Researcher: The target is an AMP-binding enzyme C-terminal domain-containing protein from Limnofasciculus baicalensis, possibly just one domain of it: MEKAIATIPGVETVAVVARGETLRGKGIIAYCTLTPGKSLNQEEIQTACFEILPRRAIPDRICILEALPLLPTGKVDLQKLVDTATSVNKNK

The starting design is a 94-residue minibinder: SAQEKIKARTLRELINRLKNGGEVTPKFFVNVMKRIVRDIAREFGYSLELVYIEAMYEAYDALQELIKMGLLSKKQSRRLMRAFVKEVMEVLNN

Predicted structure:
Amino acid sequence: MEKAIATIPGVETVAVVARGETLRGKGIIAYCTLTPGKSLNQEEIQTACFEILPRRAIPDRICILEALPLLPTGKVDLQKLVDTATSVNKNK
Amino acid sequence: SAQEKIKARTLRELINRLKNGGEVTPKFFVNVMKRIVRDIAREFGYSLELVYIEAMYEAYDALQELIKMGLLSKKQSRRLMRAFVKEVMEVLNN
Repeated sequence: MEKAIATIPGVETVAVVARGETLRGKGIIAYCTLTPGKSLNQEEIQTACFEILPRRAIPDRICILEALPLLPTGKVDLQKLVDTATSVNKNK
Repeated sequence: SAQEKIKARTLRELINRLKNGGEVTPKFFVNVMKRIVRDIAREFGYSLELVYIEAMYEAYDALQELIKMGLLSKKQSRRLMRAFVKEVMEVLNN
């Protein structure tokens, strides 16, 4: 999933988290960074996912970040990504 | 199922538009999908958020069927999907 999304031209790094629910099960959010100097938007990445991923693996949401949050170890801080999504949903 | 109805209604609306000599523009497509989402959410008692998410997948499948039928090109399908996905993301981010 993350490797396939990273093959989209203009996408540099990807982190995928499971959060929320859909009518088909757990929701999937992909957090992406862009290759420096590339211009790419959410809907372009999402539409490309429909073309390259099996239906069950397609994220229901794409979020573009300048950088993925990192733990002191250098690994992606997945909990921080989950916390970010939670604050966005409080108005729904 | 809600998913089956979304796909069927999308196909019906788009085929009818094309058979009547109309153009399926991004604006037309987004408006059709918004109406279908609203109606399905009301019919099934689902939140708009849940139905918008499902509608992305069903809209994509409907557009692929139109491509197989020779009624739509891949380029047109991408343009339509980008417009609808943008609408969905705007709704979900509010």

How does it sit?

Modeller: All structures and effects on binding here are model predictions, with no assay behind them. The binder mainly uses its third and fourth helices. Helix 3 runs past the target's T22, L23 and R24 loop and reaches F50, R55, I58 and D60. Helix 4 lies along the target helix spanning Q42 to E51 and ends near the strand residue R61. Each round is compared with the reference, the best design so far.

Researcher: The first round is M56Q. In helix 3, the binder's M56 rests against the target's D60.

Modeller: It is disfavored by the calculation. Q56 hydrogen-bonds to the target's Q46 and touches F50, and the binder's N93 gains a hydrogen bond to the target's Q42, while the binder's E54 stops leaning on the target's R24. These contacts don't readily explain the decline.

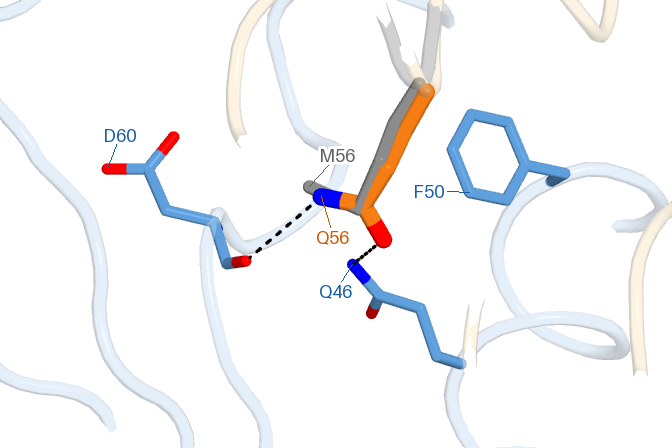
M56Q with the target's Q46, F50 and D60; in close-ups the old side chain is gray, the new one orange and the target blue. The close-ups each come from a single predicted structure, whose polar contacts are dashed; the text goes by what most predictions agree on, which may be fewer bonds.

Researcher: What about L50V+E54D? The binder's L50 touches the target's T22 and L23, while its E54 contacts L23, hydrogen-bonds to that residue's backbone and forms a salt bridge with R24.

Modeller: The pair is predicted to diminish binding. V50 keeps its neighbors and D54 still holds the target's L23, but no longer reaches R24. Shorter side chains may fit this loop less snugly, though neither substitution can be singled out.

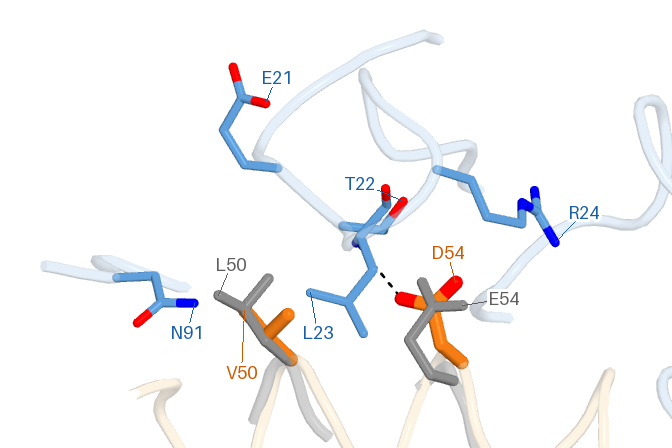
L50V+E54D with the target's E21, T22, L23 and R24.

Researcher: And Y60V? The binder's Y60 lies against the target's F50 and hydrogen-bonds to its backbone.

Modeller: The calculation disfavors it, and the variant has no reliable placement on the target. Valine has neither the ring nor the hydroxyl, and suits helices poorly; any of these could matter.

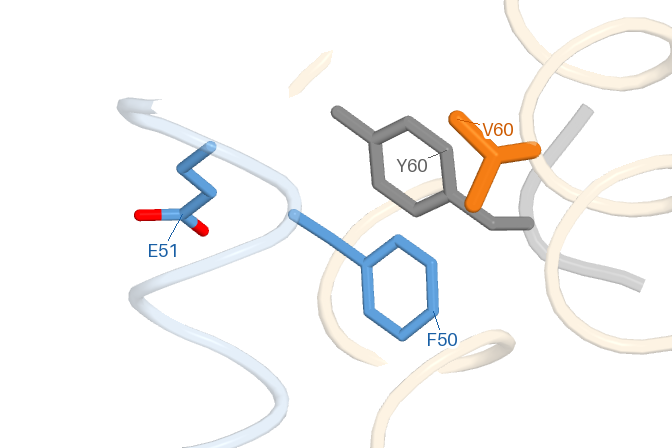
Y60V with the target's F50 and E51.

Researcher: Next is Y57L. The binder's Y57 sits among the target's R24, F50, R55 and I58, hydrogen-bonding to R24 and the I58 backbone, and through its own backbone to R55.

Modeller: Predicted binding falls. L57 keeps the same neighbors and the R55 bond, but loses the bonds to R24 and I58, and the binder's M56 leaves the target's D60. Leucine may fill this pocket less well than a flat aromatic ring.

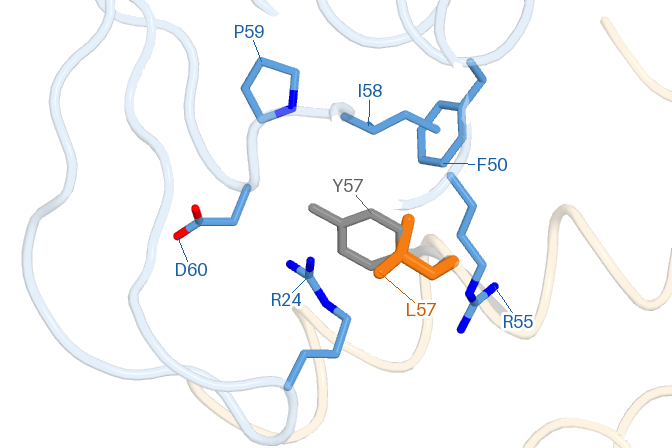
Y57L with the target's R24, F50, R55, I58, P59 and D60.

Researcher: How does I53T fare? The binder's I53 touches the target's T22.

Modeller: It is disfavored by the calculation. T53 contacts the target's D60 instead, and the binder's Y57 loses its hydrogen bond to the target's R24. Despite some gains elsewhere, a smaller, more polar residue probably supports this part of the interface less well.

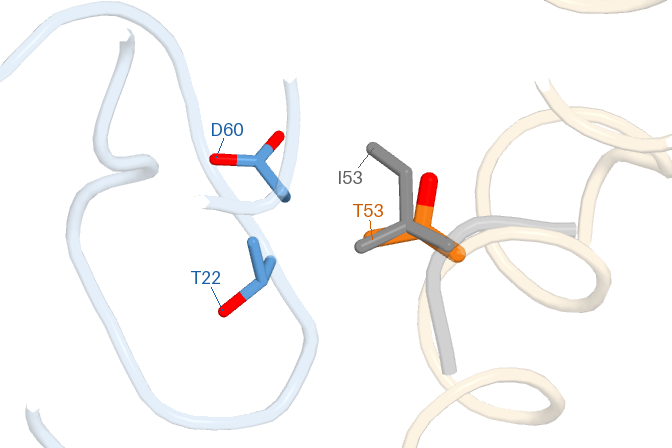
I53T with the target's T22 and D60.

Researcher: What of E54Q alone, at the binder glutamate that contacts the target's L23 and pairs with R24?

Modeller: Predicted binding is about unchanged. Q54 still lies against both residues, without the salt bridge or the backbone hydrogen bond. Those polar links seem to add little, perhaps because water competes for them.

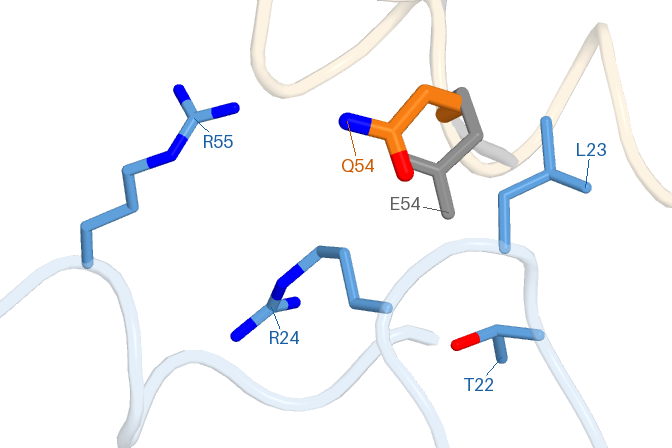
E54Q with the target's T22, L23, R24 and R55.

Researcher: Now I53Y+V85T. The binder's I53 meets the target's T22, and V85, in helix 4, meets the target's E43 and Q46.

Modeller: This is strongly disfavored by the calculation, and the complex cannot be placed with confidence. Tyrosine might crowd the loops, or threonine might bury a hydroxyl awkwardly, but both ideas are guesses.

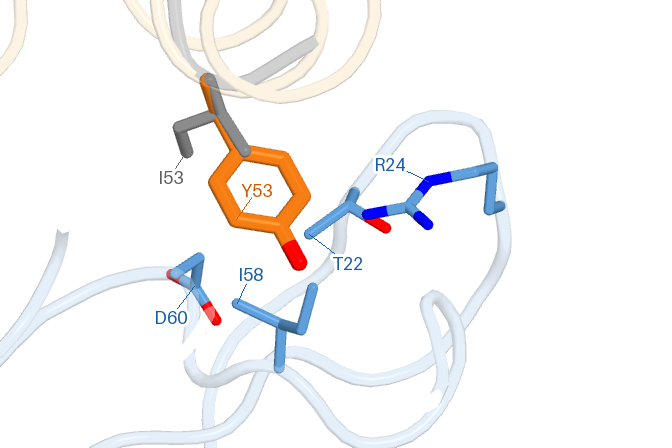
I53Y, laid onto the earlier design's pose, with the target's T22, R24, I58 and D60.

Researcher: And V85Q+V91E? The binder's V85 touches the target's E43 and Q46, while its V91 has no lasting target contact.

Modeller: The pair is predicted to diminish binding sharply, again without a trustworthy pose. Glutamine may be too long for the space between the helices, or glutamate may unsettle the binder's own fold. The effects can't be separated.

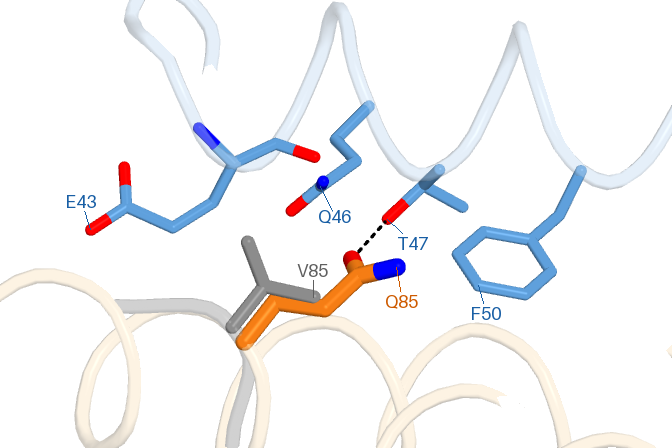
V85Q with the target's E43, Q46, T47 and F50.

Researcher: Next comes M81F. In helix 4, the binder's M81 lies against the target's F50.

Modeller: It is predicted to boost binding, and the design with F81 becomes the reference. The ring keeps the target's F50 and also reaches T47. A broad, rigid side chain probably covers this hydrophobic patch better than flexible methionine.

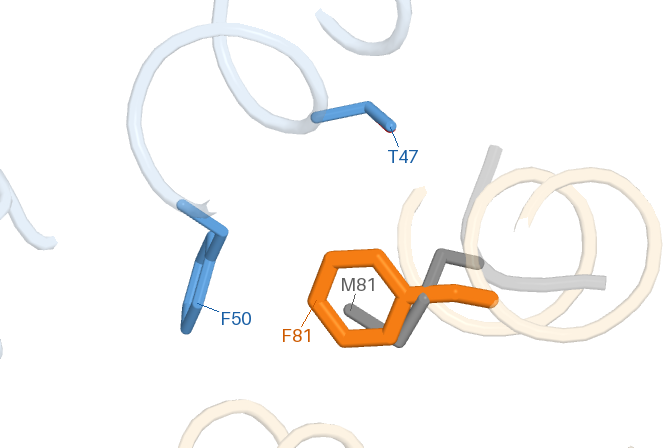
M81F with the target's T47 and F50.

Researcher: What about R17H+K27E? These binder residues, in helices 1 and 2, have no regular contact with the target.

Modeller: The calculation is indifferent, so the reference stays. Neither new residue engages the target, which probably explains why the shift in charge matters so little.

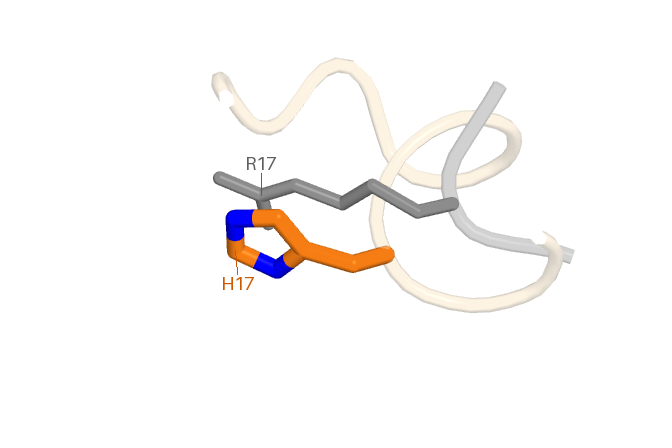
R17H, with no target residue close enough to be drawn.

Researcher: Then E54S. In this reference, the binder's E54 touches the target's L23 and R24 and hydrogen-bonds to the L23 backbone.

Modeller: Predicted binding holds level, and the substitution is not kept. S54 only grazes the target's L23. With glutamine also tolerated, position 54 appears to contribute little, which hints that L50V mattered in the earlier pair without proving it.

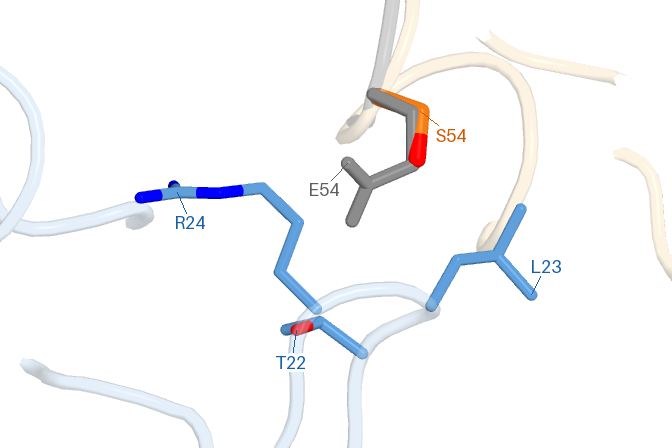
E54S with the target's T22, L23 and R24.

Researcher: How about R78N? The binder's R78 lies along the target's T47 and E51 and forms a salt bridge with E51.

Modeller: The calculation disfavors it. N78 scarcely reaches the target's E51. The binder's K74 takes up a salt bridge there and its Y60 also makes contact, but they apparently don't replace arginine's combination of reach and positive charge.

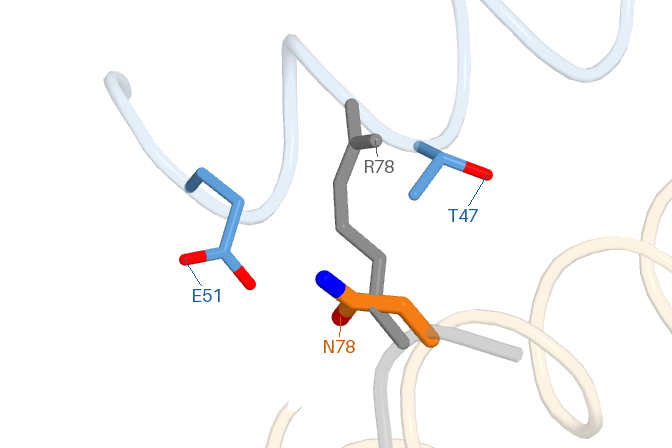
R78N with the target's T47 and E51.

Researcher: Now L50Q+V85H. The binder's L50 contacts the target's T22 and L23, and its V85 contacts E43 and Q46.

Modeller: Predicted binding drops steeply. Q50 loses the target's T22. H85 keeps its neighbors and hydrogen-bonds to Q46, but the binder's R78 and K86 lose close packing against that target helix. Histidine may wedge the helices apart, though the loss of hydrophobic leucine could also contribute.

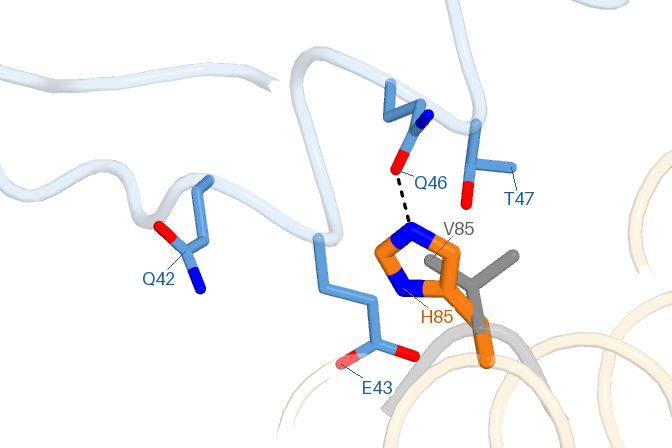
V85H with the target's Q42, E43, Q46 and T47.

Researcher: What does M56Q do in the design carrying F81? Here the binder's M56 touches the target's Q46, F50 and D60.

Modeller: This time it is favored by the calculation, and Q56 joins F81 in the reference. It touches the target's F50 and hydrogen-bonds to both Q46 and the D60 backbone, the latter bond being absent in the first round. The binder's M89 gains contact with the target's Q46 and R61, and its L92 gains a backbone hydrogen bond to R61. F81 may seat the helices so that the amide can bridge both partners. The same substitution can fare differently as its surroundings change.

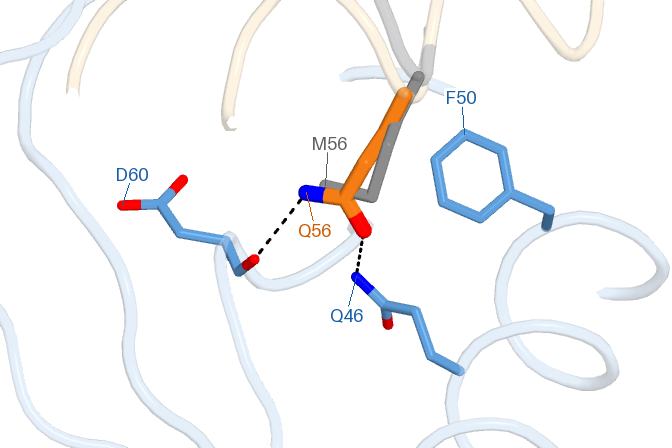
M56Q with the target's Q46, F50 and D60.

Researcher: Next is Y57F+V85A. The binder's Y57 sits among the target's R24, F50, R55 and I58, hydrogen-bonding to R24 and the I58 backbone. Its V85 meets the target's E43 and Q46.

Modeller: Together they are predicted to boost binding, and both enter the reference. F57 keeps those neighbors without the hydrogen bonds, suggesting that the ring is what leucine lacked. A85 touches only the target's E43, while the binder's R78, R82 and M89 gain contact with the target's T47, E43 and Q42, respectively. Alanine may let the helices settle closer, but neither substitution can take the credit alone.

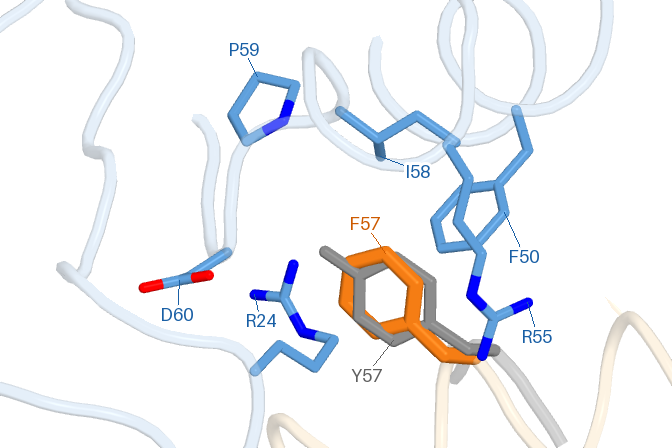
Y57F with the target's R24, F50, R55, I58, P59 and D60.

Researcher: And R42K+N94S? The binder's R42 has no stable target contact, and its terminal N94 just brushes the target's N89.

Modeller: The calculation sees no real difference, and the reference stands. Neither new residue holds on to the target, as fits mild changes outside the main interface.

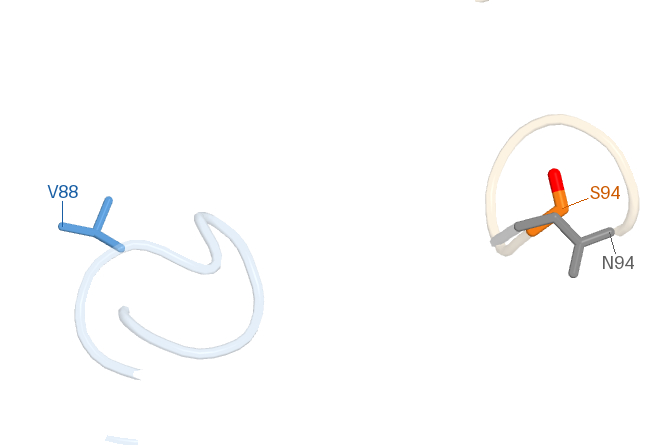
N94S with the target's V88.

Researcher: What about R82Y+L92Q? The binder's R82 touches the target's E43. Its L92 rests on the target's R61, with a backbone hydrogen bond to it.

Modeller: The pair is heavily disfavored by the calculation. Y82 contacts the target's E43 and E44 and hydrogen-bonds to N41, while Q92 stays by R61 and bonds to the D60 backbone. However, the binder's Q56 loses its bonds to the target's Q46 and D60, and I53 loses its contact with D60. Q92 may compete with Q56 for that backbone, or the tyrosine may shift the helix.

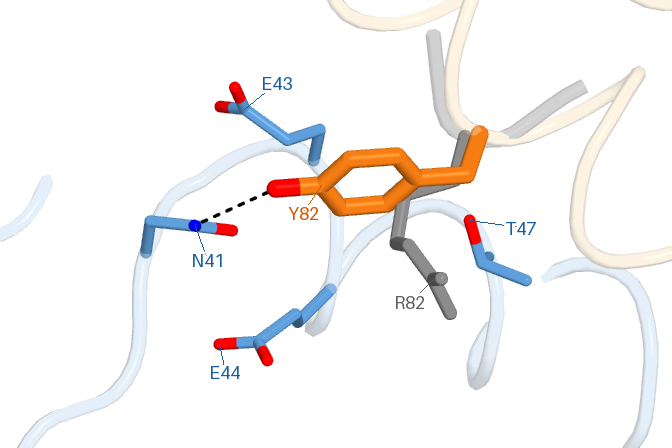
R82Y with the target's N41, E43, E44 and T47.

Researcher: Then Y46F. The binder's Y46, in a loop, touches the target's L23.

Modeller: Predicted binding is essentially the same, so Y46 stays. F46 makes the same contact, suggesting that the hydroxyl adds little beside a leucine.

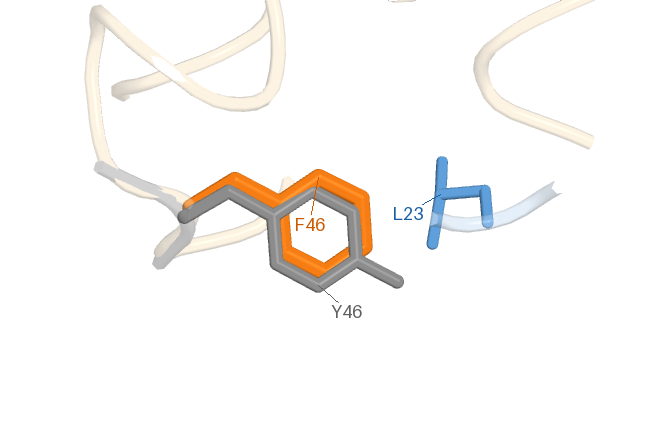
Y46F with the target's L23.

Researcher: And Q3K+R82G? The binder's Q3, in helix 1, touches the target's L23, and its R82 touches E43.

Modeller: The calculation rates it about even, and neither is kept. K3 puts a positive charge near the target's R24, G82 makes only glancing contact with E43 and T47, and the binder's E58 loses its salt bridge to the target's R55. The contacts don't explain why this costs so little, but arginine at 82 seems dispensable.

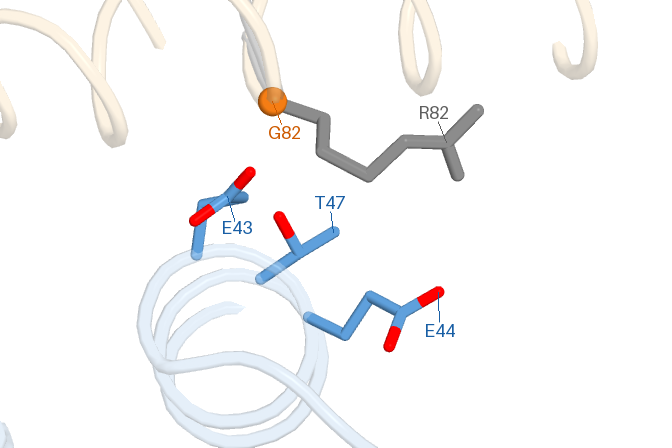
R82G with the target's E43, E44 and T47.

Researcher: Which design comes out best overall?

Modeller: The one with M56Q+Y57F+M81F+V85A. It is strongly favored over the start by the calculation, and its predicted interface is confident.

Its sequence is: SAQEKIKARTLRELINRLKNGGEVTPKFFVNVMKRIVRDIAREFGYSLELVYIEAQFEAYDALQELIKMGLLSKKQSRRLFRAFAKEVMEVLNN

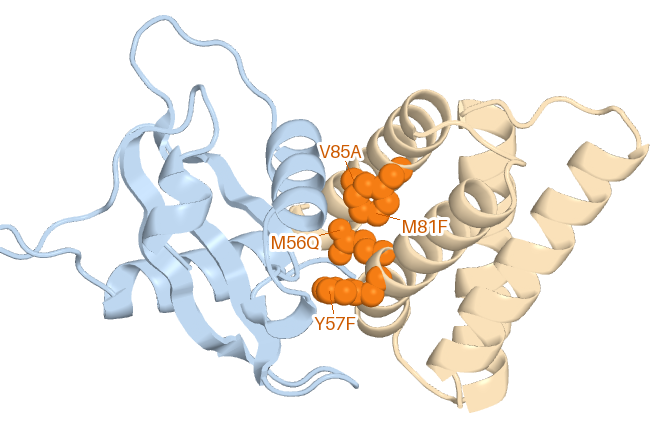
The whole final complex, target pale blue and binder pale orange, with side chains that differ from the start as orange spheres.

Researcher: So what does this target want from a binder?

Modeller: The predictions favor aromatic rings around the target's F50, supplied by binder positions 57, 60 and 81. Leucine at 57 and valine at 60 fare worse, while the hydroxyl at 57 appears optional. With F81 present, they favor glutamine at 56, linking the target's Q46 to its D60 backbone. They also prefer a long, positive side chain at 78, facing the target's E51, and isoleucine over threonine at 53.

Evidence from paired substitutions is less certain, but points to keeping leucine at binder positions 50 and 92 and a small nonpolar residue at 85, where every design with a polar replacement fares far worse. Binder positions 46, 54 and 82 tolerate some change. Above all, the predictions argue against trading a close fit for extra hydrogen bonds that come at the expense of neighboring contacts.